The target is a DUF7674 domain-containing protein from Chitinophaga arvensicola, possibly a single domain of it: MPFHKRDIEAPDFSVHEMMGLLLDAVVKAHQQTDHARLTQYYAFAAWCLRQRDKKLWNAAGVSFYEHLGNYEETRSALHLWVDKDVYLQISSLLERMMEPSAFKILDNTFLAKT

The starting binder is a nanobody of 122 residues: QVQLAESGGGLVQAGGSLRLSCAASGRTDPIYIMGWFRQAPGKERDFVAGIIWLVGITYYADSVKGRFTITRDNYKNTLYLQMDSLKPEDTAVYYCKGVMYSGVTGGTYKVWGQGTLVTVSS

The predicted pose of the binder on its target:
């Protein structure tokens, strides 16, 4: 998927802001060990990534998935909450943001999944 | 396409409260985001509040945070805006906006309501 850094359009609902709010909510849910909310939030992010609307799947990539490497809570849990098919679509975003050795460990974890 | 219809606007004294409603009707296309915008006389249309429909996460403009509450009734496909501690500066036409998913095009589309006037007198 040819992701682009934040698209800025005429005044409208910002899908990038929405995905940033989702990220904040996910980090908080991890801190609280709120698995019900985590299930709901990660499912929503995956749904956004799968839509035909480029603005939506791009925002899911660059404003949500790309930043999952920035927090210990999300980085350590990625293999539990992000499906392999989703990971394969967004792994290049994580690679750009993460230390190379940390990314290699993460990538090997996903490649080992069946 | 989905149609949006606002109601609940009117005249209210400063410090008062008002509840706006926005009913989504027509096609049963899934609601993705809904929210409220407002336009005061001579000003641009400004964001007020939004809700990510499927997950219920809400967000607000700084000028209304703590005074306004956005909610939704998923069963009725209806969006609400509870406006408390109203100020004359809140006087505007309030618009409902939705982002819907179209199974026909496989993408999203945007819909505006017609607006409802809120007047806050000092």
């Amino acid at each position: 998927m040819p992701f682009h850094k934040r698209d800025i359009e005429a005044p409208d609902f910002s899908v990038h802001e929405m995905m940033g709010l989702l990220l904040d909510a996910v980090v908080k849910a991890h801190q609280q060990t709120d698995h019900a909310r985590l299930t709901q939030y990660y499912a929503f992010a995956a749904w956004c990534l799968r839509q035909r609307d480029k603005k939506l799947w791009n925002a899911a990539g660059v404003s949500f998935y790309e930043h999952l490497g920035n927090y210990e809570e999300t980085r350590s849990a990625l293999h539990l909450w992000v499906d392999k098919d989703v990971y394969l679509q967004i792994s290049s975003l994580l690679e750009r943001m993460m230390e190379p050795s940390a990314f290699k460990i993460l990538d090997n974890t996903f490649l080992a999944k069946t | 396409q989905v149609q949006l219809a606002e109601s609940g606007g009117g005249l209210v004294q400063a410090g008062g409260s008002l509840r706006l409603s926005c009913a989504a009707s027509g096609r049963t296309d899934p609601i993705y985001i809904m929210g409220w915008f407002r336009q005061a006389p001579g000003k641009e249309r400004d964001f007020v509040a939004g809700i990510i429909w499927l997950v219920g996460i809400t967000y607000y403009a700084d000028s209304v945070k703590g005074r306004f509450t956005i909610t939704r009734d998923n069963y009725k496909n209806t969006l609400y805006l509870q406006m408390d501690s109203l100020k004359p500066e809140d006087t505007a036409v309030y618009y409902c906006k939705g982002v819907m998913y179209s199974g026909v095009t496989g993408g999203t589309y945007k819909v505006w309501g017609q607006g409802t006037l809120v007047t806050v007198s000092s």

The site is largely helical. The target's Val15, Met18, Leu21, Leu22, Ala25, Tyr41, Phe44, Trp47 and Leu56 offer a nonpolar surface, joined by Phe13 on a loop. Its polar residues include Asp12, Glu17, Gln40, Gln51, Arg52, Asp53 and Lys55. The nanobody meets this site with its three binding loops, CDR1 to CDR3, and with framework residues Phe37 and Phe47. Numbering runs sequentially along each chain and follows no antibody scheme.

Every structure here is computed, and every effect reflects a prediction about the interface rather than a measurement. Each variant is compared with its parent, the best design up to that point, and all substitutions are in the binder.

The first variant combines p.Val55Ile in CDR2 with p.Lys110Glu in CDR3, and predicted affinity decreases sharply. In the parent, Val55 rests against the target's Gln40, Tyr41 and Phe44, while Lys110 forms a salt bridge with target Asp12. The variant cannot be placed reliably on the target, so its contacts are unknown. Glutamate might repel Asp12, but the two substitutions are not separated here.

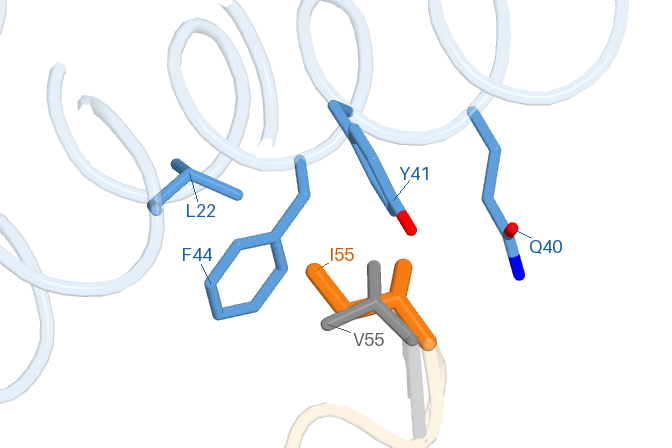
The p.Val55Ile substitution is laid onto the parent's pose, with the old side chain gray, the new one orange, and target Leu22, Gln40, Tyr41 and Phe44 blue. These views use one predicted model apiece and draw its polar contacts as dashes; the discussion ignores those that don't recur across predictions.

Pairing p.Leu54Gln in CDR2 with p.Thr108Asp in CDR3 is predicted to strengthen binding. Gln54 lies against target Phe44 as leucine does, though the backbone hydrogen bond to target Gln40 is lost. Position 108 trades a hydrogen bond to target Asp53 for a salt bridge with target Lys55, a plausible source of the gain. Both substitutions enter the parent.

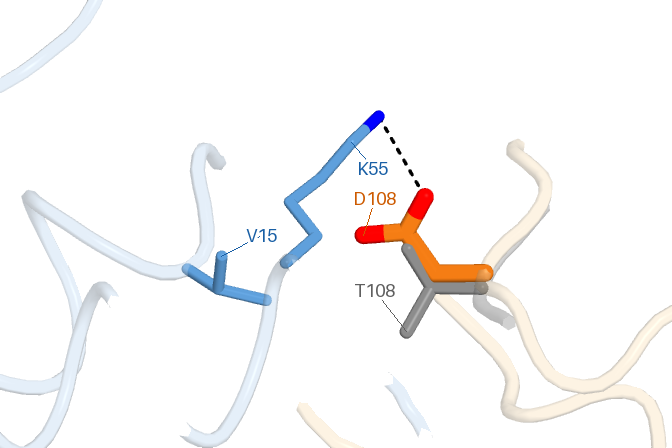
The p.Thr108Asp substitution appears near target Val15 and Lys55, with the old binder laid onto the new pose.

On its own, p.Val55Ile is predicted to be damaging. Isoleucine meets the same target residues as valine, Gln40, Tyr41 and Phe44, so the contacts offer no clear explanation. Its extra carbon may fit poorly in a space that valine already fills. Val55 stays.

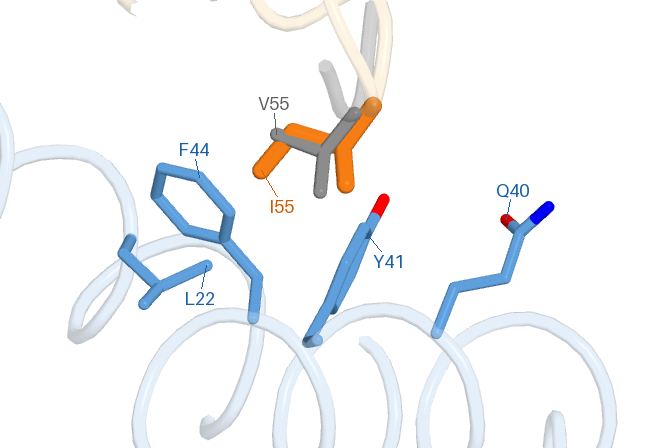
Target Leu22, Gln40, Tyr41 and Phe44 are drawn around p.Val55Ile.

With the reversion p.Asp108Thr, the modelled interaction gets weaker. Threonine recovers hydrogen bonding to target Asp53 but gives up the salt bridge to target Lys55. Because the binder's Gln54 is unchanged, this comparison isolates position 108 and suggests that the charge pair is worth more here than the hydrogen bonding. The parent keeps Asp108.

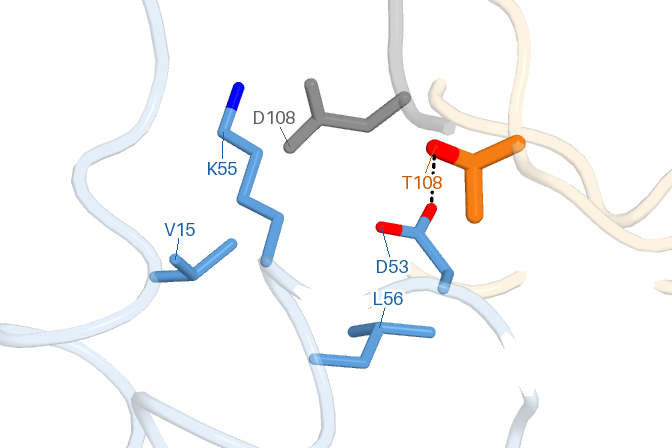
The p.Asp108Thr substitution is shown with target Val15, Asp53, Lys55 and Leu56.

Together, p.Ile33Ser in CDR1 and p.Ile52Gln in CDR2 are predicted to weaken binding greatly. The parent's Ile33 covers target Phe13 and Met18, and its Ile52 also lies against Met18. The variant has no dependable binding pose. Polar side chains probably cover this greasy patch poorly, although either substitution could account for most of the loss.

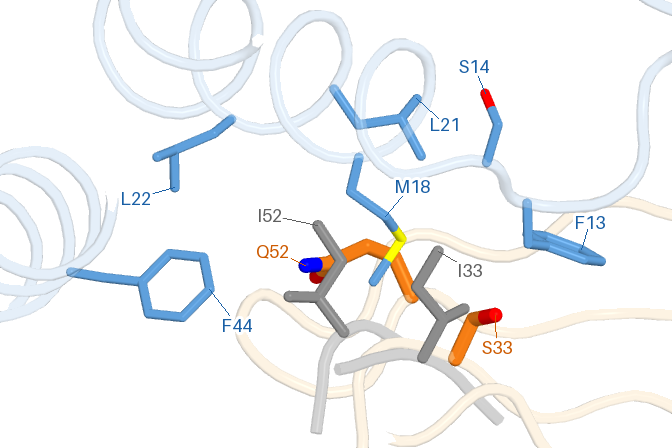
The p.Ile33Ser and p.Ile52Gln substitutions appear among target Phe13, Ser14, Met18, Leu21, Leu22 and Phe44.

Predicted affinity increases with p.Gly106Glu in CDR3. Glycine and glutamate both only graze target Asp53, so direct contacts do not explain the gain. Glutamate could restrict a flexible loop or respond to positive charge in the neighbourhood. Glu106 is carried forward.

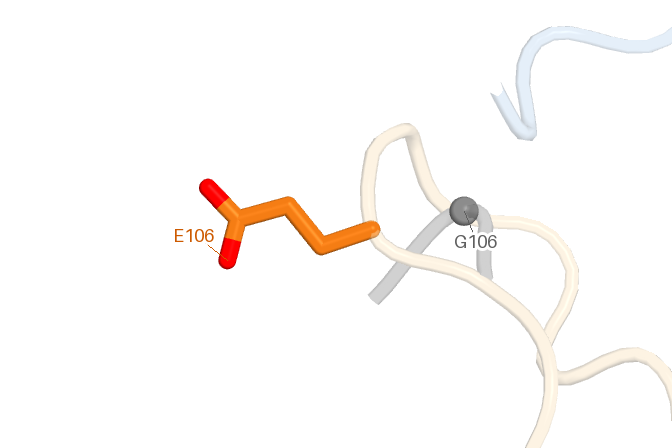
The p.Gly106Glu substitution is shown with the old binder laid onto the new pose and no target residue close enough to draw.

In CDR1, p.Asp29Phe is predicted to weaken binding. Neither side chain makes lasting contact with the target, leaving the cause unclear. In general, an aromatic ring gains little without a surface to bury against, and removing a charge can affect a loop indirectly. Asp29 remains.

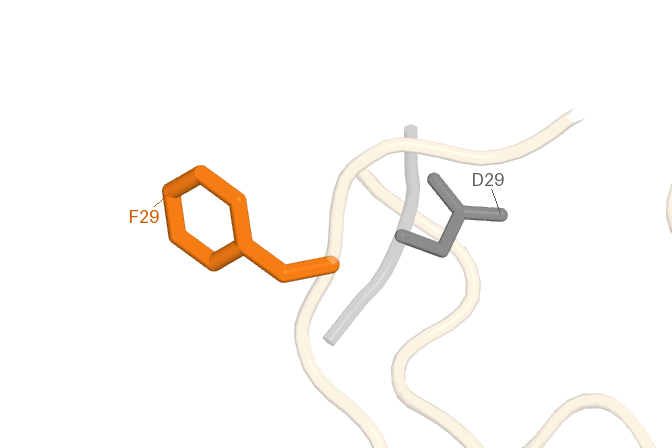
The p.Asp29Phe substitution appears with the old binder laid onto the new pose and no target residue within drawing range.

At the base of CDR3, p.Lys97Asn makes the modelled interaction weaker. The parent's lysine lies against target Phe13, which the shorter asparagine scarcely reaches. New contacts from binder Phe37 to target Pro11 and from binder Lys110 to target Asp12 do not compensate. Lysine has a long hydrocarbon stem as well as a charge, and that stem may be what matters here.

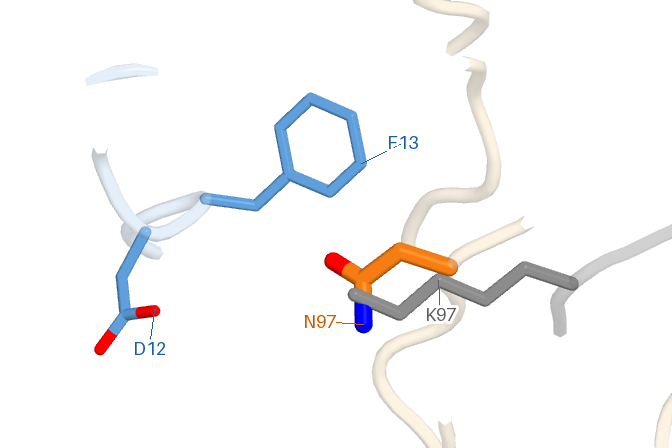
Target Asp12 and Phe13 are shown beside p.Lys97Asn.

The CDR1 substitution p.Tyr32Phe is predicted to be tolerated, with essentially no change in affinity. Phenylalanine keeps tyrosine's contacts with target Val15, Trp47 and Leu56 and adds Met18. Elsewhere, binder Phe37 reaches target Pro11 and binder Gln54 gains a backbone hydrogen bond to target Gln40, while binder Ile52 leaves target Phe44. The hydroxyl seems dispensable, but with no net gain the parent keeps Tyr32.

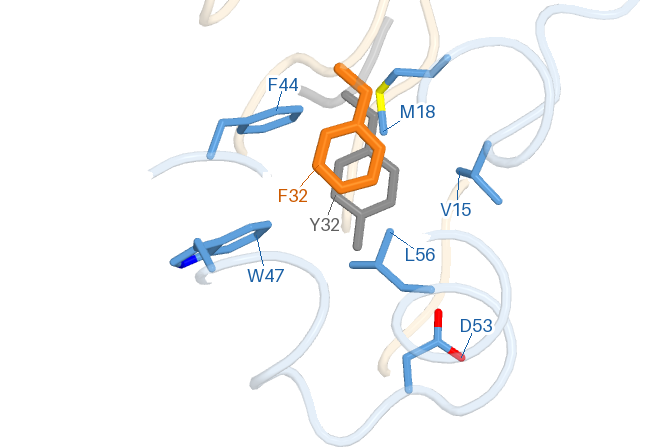
The p.Tyr32Phe substitution is drawn with target Val15, Met18, Phe44, Trp47, Asp53 and Leu56.

When p.Pro30Arg in CDR1 accompanies p.Ile57Val in CDR2, predicted affinity decreases steeply. Position 30 has no stable target contact before or after. Ile57 touches target Leu22, Ala25 and Tyr41, whereas the smaller valine touches Leu21 and Tyr41, and binder Ile52 loses target Leu21. Poorer packing, the loss of proline's restraint on the loop, or both could be responsible.

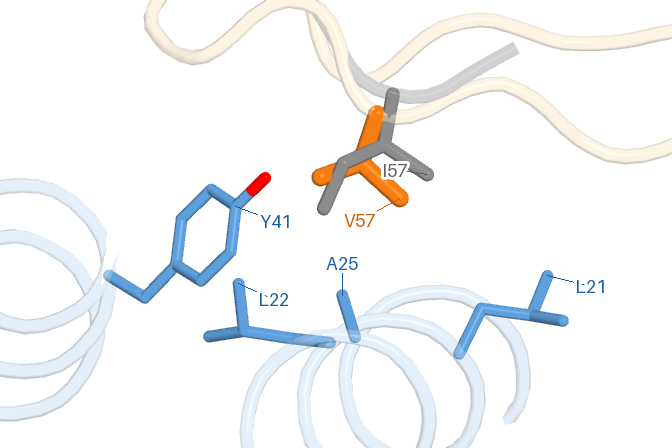
Target Leu21, Leu22, Ala25 and Tyr41 are drawn around p.Ile57Val.

A variant carrying p.Tyr59Ser in CDR2 and p.Tyr101Trp in CDR3 is predicted to be severely damaging. Ser59 keeps target Leu21 but loses Phe13. Trp101 still meets target Trp47 and Asp53 but lacks tyrosine's hydrogen bond to Gln51. The binder's Lys97 and Val99 also come away from target Phe13, and its Ile52 from target Leu21. This suggests a broad loosening that cannot be assigned to either substitution alone.

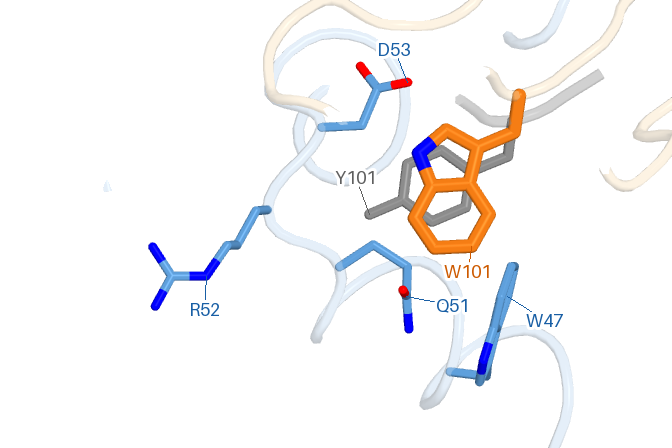
The p.Tyr101Trp substitution appears beside target Trp47, Gln51, Arg52 and Asp53.

The modelled interaction gets weaker with p.Ile33Gln in CDR1 plus p.Gly107Leu in CDR3. Gln33 retains isoleucine's contacts with target Phe13 and Met18, and position 107 only brushes target Asp53 in either form. The contacts therefore leave the cause open. An amide may be costly to bury against nonpolar residues, or the loop may need glycine's flexibility.

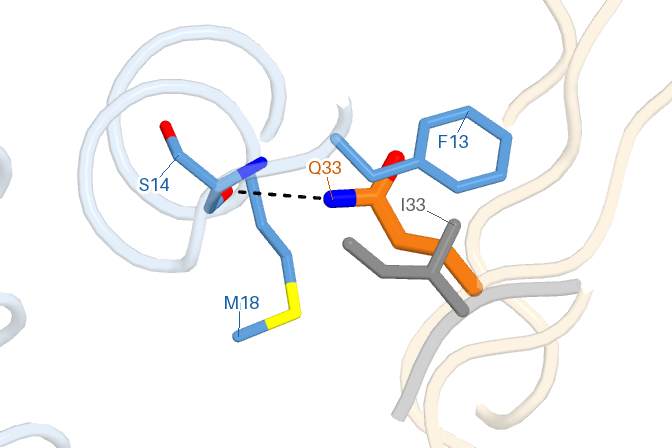
Target Phe13, Ser14 and Met18 are shown with p.Ile33Gln.

With p.Tyr59Arg, predicted affinity decreases. Arginine keeps target Leu21 and forms a salt bridge with target Glu17, but loses tyrosine's contact with Phe13. Binder Phe37 and Lys97 also lose target Phe13, and binder Ile52 loses target Leu21. The new charge pair apparently does not repay the lost nonpolar packing, so Tyr59 stays.

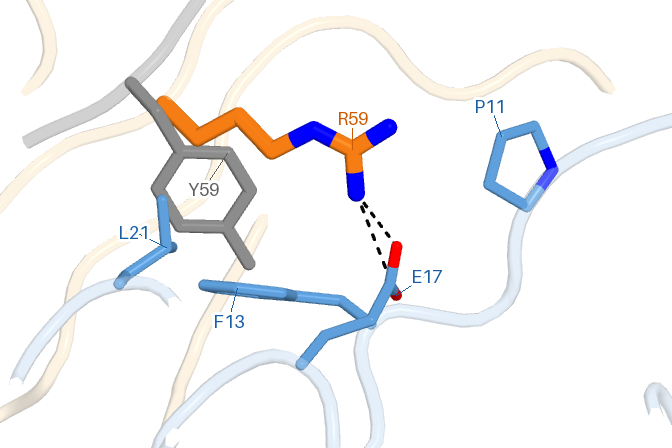
The p.Tyr59Arg substitution is drawn with target Pro11, Phe13, Glu17 and Leu21.

The substitution p.Ile52Trp is predicted to weaken binding greatly. Isoleucine touches target Met18, Leu21 and Phe44. Tryptophan loses Leu21, adds Val15, Met19 and Leu56, and hydrogen bonds to the Met18 backbone. Other contacts appear, including hydrogen bonds to target Gln40 and Glu17, but binder Tyr32 loses target Val15, binder Tyr101 loses target Asp53, and binder Asp108 loses its salt bridge to target Lys55. The bulky ring probably makes its own contacts at the expense of the overall fit.

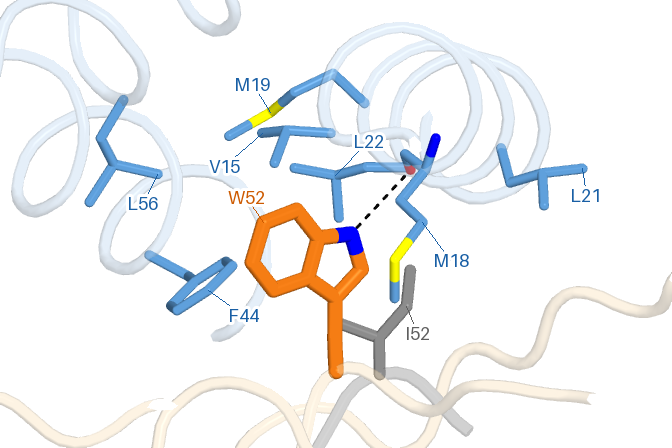
Target Val15, Met18, Met19, Leu21, Leu22, Phe44 and Leu56 surround p.Ile52Trp.

Combining p.Val55Thr with p.Tyr101Phe makes the modelled interaction much weaker. Threonine, similar to valine in shape but polar, keeps target Tyr41 and Phe44 and loses Gln40. Phe101 keeps target Trp47 but loses both the packing against Asp53 and the hydrogen bond to Gln51. Binder Ile52 also parts from target Leu21. Both substitutions may contribute.

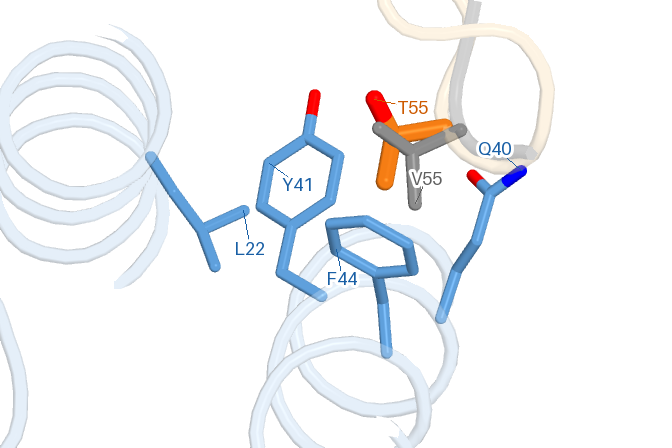
The p.Val55Thr substitution appears with target Leu22, Gln40, Tyr41 and Phe44.

Predicted affinity is about unchanged by p.Met34Leu in CDR1. Both side chains make only marginal contact with target Phe13, consistent with a conservative exchange at a position that contributes little directly. The parent retains Met34.

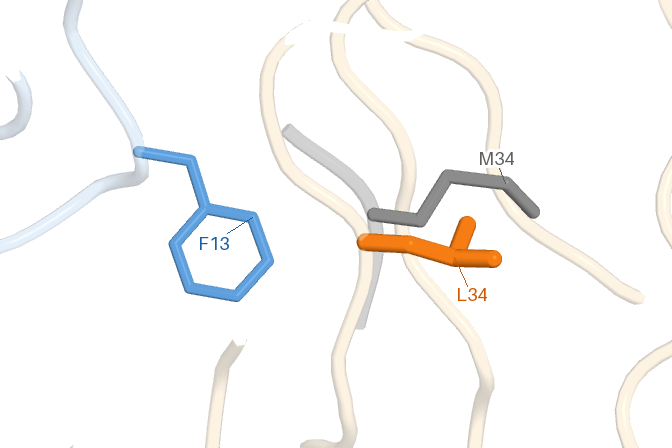
Target Phe13 is shown near p.Met34Leu.

Taken alone, p.Tyr101Phe is predicted to be damaging. Tyrosine rests against target Trp47 and Asp53 and hydrogen bonds to Gln51, whereas phenylalanine here merely skims Asp53. The two differ only by a hydroxyl, which probably helps hold the ring in place at this partly polar edge. The same exchange is neutral at binder position 32, where the ring's partners are nonpolar.

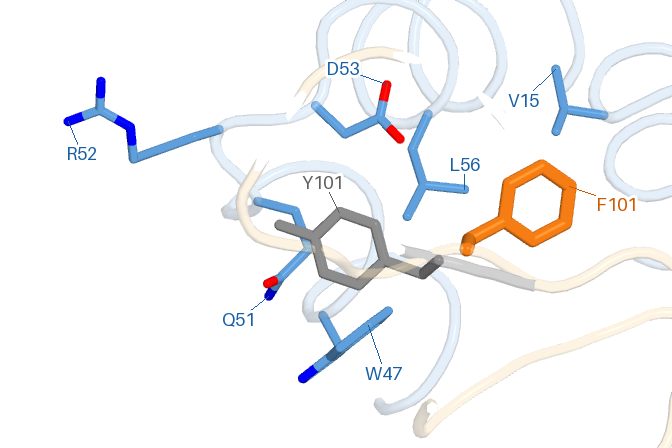
The p.Tyr101Phe substitution is drawn with target Val15, Trp47, Gln51, Arg52, Asp53 and Leu56.

Back in CDR1, p.Tyr32Leu is predicted to be advantageous. Leucine keeps target Trp47 and gives up Val15 and Leu56. Meanwhile, binder Tyr101 reaches target Leu56 and binder Gln54 gains the backbone hydrogen bond to target Gln40, although binder Ile52 loses target Leu21. That hydrogen bond also appears with the neutral Phe32, so a likelier explanation is that a smaller nonpolar side chain lets its neighbours settle. Leu32 joins the parent.

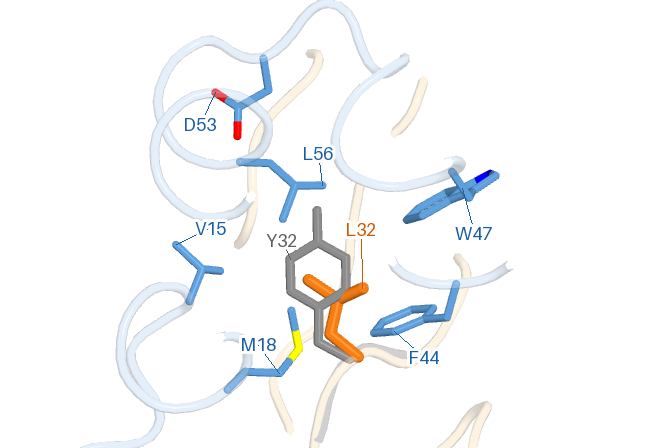
Target Val15, Met18, Phe44, Trp47, Asp53 and Leu56 are shown around p.Tyr32Leu.

The modelled interaction gets weaker with p.Tyr59Leu. Both tyrosine and leucine touch target Leu21 in this background, so the contacts do not account for the difference. Considered alongside the serine and arginine variants, the result suggests that tyrosine's broad, flat ring suits this position.

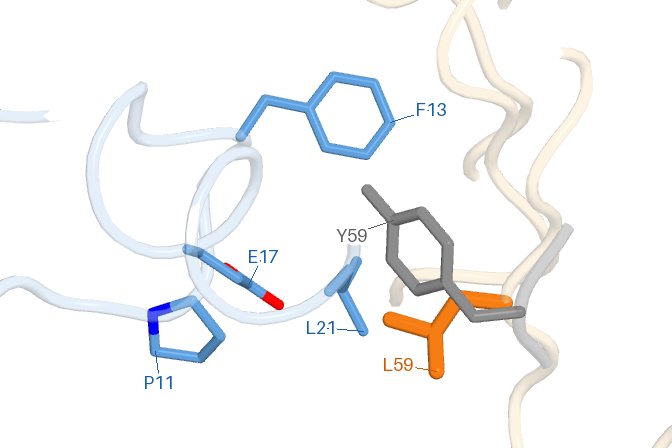
The p.Tyr59Leu substitution appears with target Pro11, Phe13, Glu17 and Leu21.

The best design overall carries p.Tyr32Leu, p.Leu54Gln, p.Gly106Glu and p.Thr108Asp. Its interface is modelled with confidence, and it is predicted to bind far more strongly than the starting nanobody.

Its sequence is: QVQLAESGGGLVQAGGSLRLSCAASGRTDPILIMGWFRQAPGKERDFVAGIIWQVGITYYADSVKGRFTITRDNYKNTLYLQMDSLKPEDTAVYYCKGVMYSGVTEGDYKVWGQGTLVTVSS

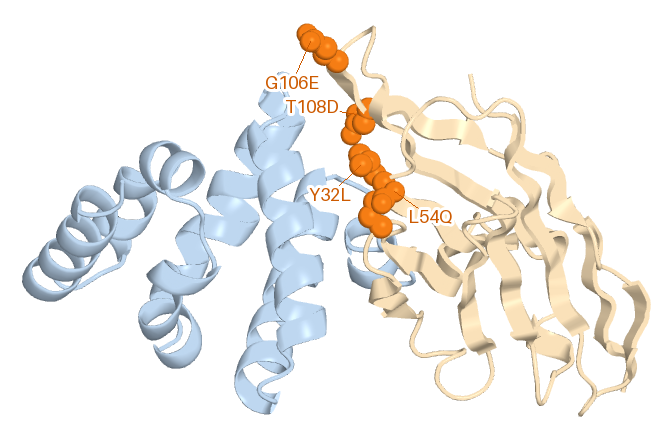
The whole final complex shows the target in pale blue and the binder in pale orange, with side chains that differ from the start as orange spheres.

For this target, the predictions favor a nonpolar core of closely matched size. The binder's Ile33 and Ile52 cover target Met18, its Val55 and Ile57 meet target Tyr41 and nearby helical residues, and its Tyr59 lies on target Leu21. Target Phe13 is held by binder Ile33, Phe37, Phe47, Lys97 and Val99, with the long lysine preferred to asparagine. Against target Trp47, the preferred binder residues are leucine at 32 and tyrosine, with its hydroxyl, at 101. Binder Gln54 contacts target Gln40 and Phe44, though its own benefit is never isolated.

At the polar edge, the predictions favor acidic side chains in CDR3. Binder Asp108 pairs with target Lys55, and in the final model binder Glu106 pairs with target Arg52, a salt bridge not seen when that substitution first appears. The changes to avoid are extra bulk at binder positions 52 and 55, replacement of Tyr59 or Tyr101, and phenylalanine at 29. Polar side chains at 33, 52 and 55, a shorter one at 57 and charge reversal at 110 also look unfavorable, though that evidence comes only from paired substitutions. A new salt bridge or a larger ring appears to be a poor trade when it disturbs the surrounding fit.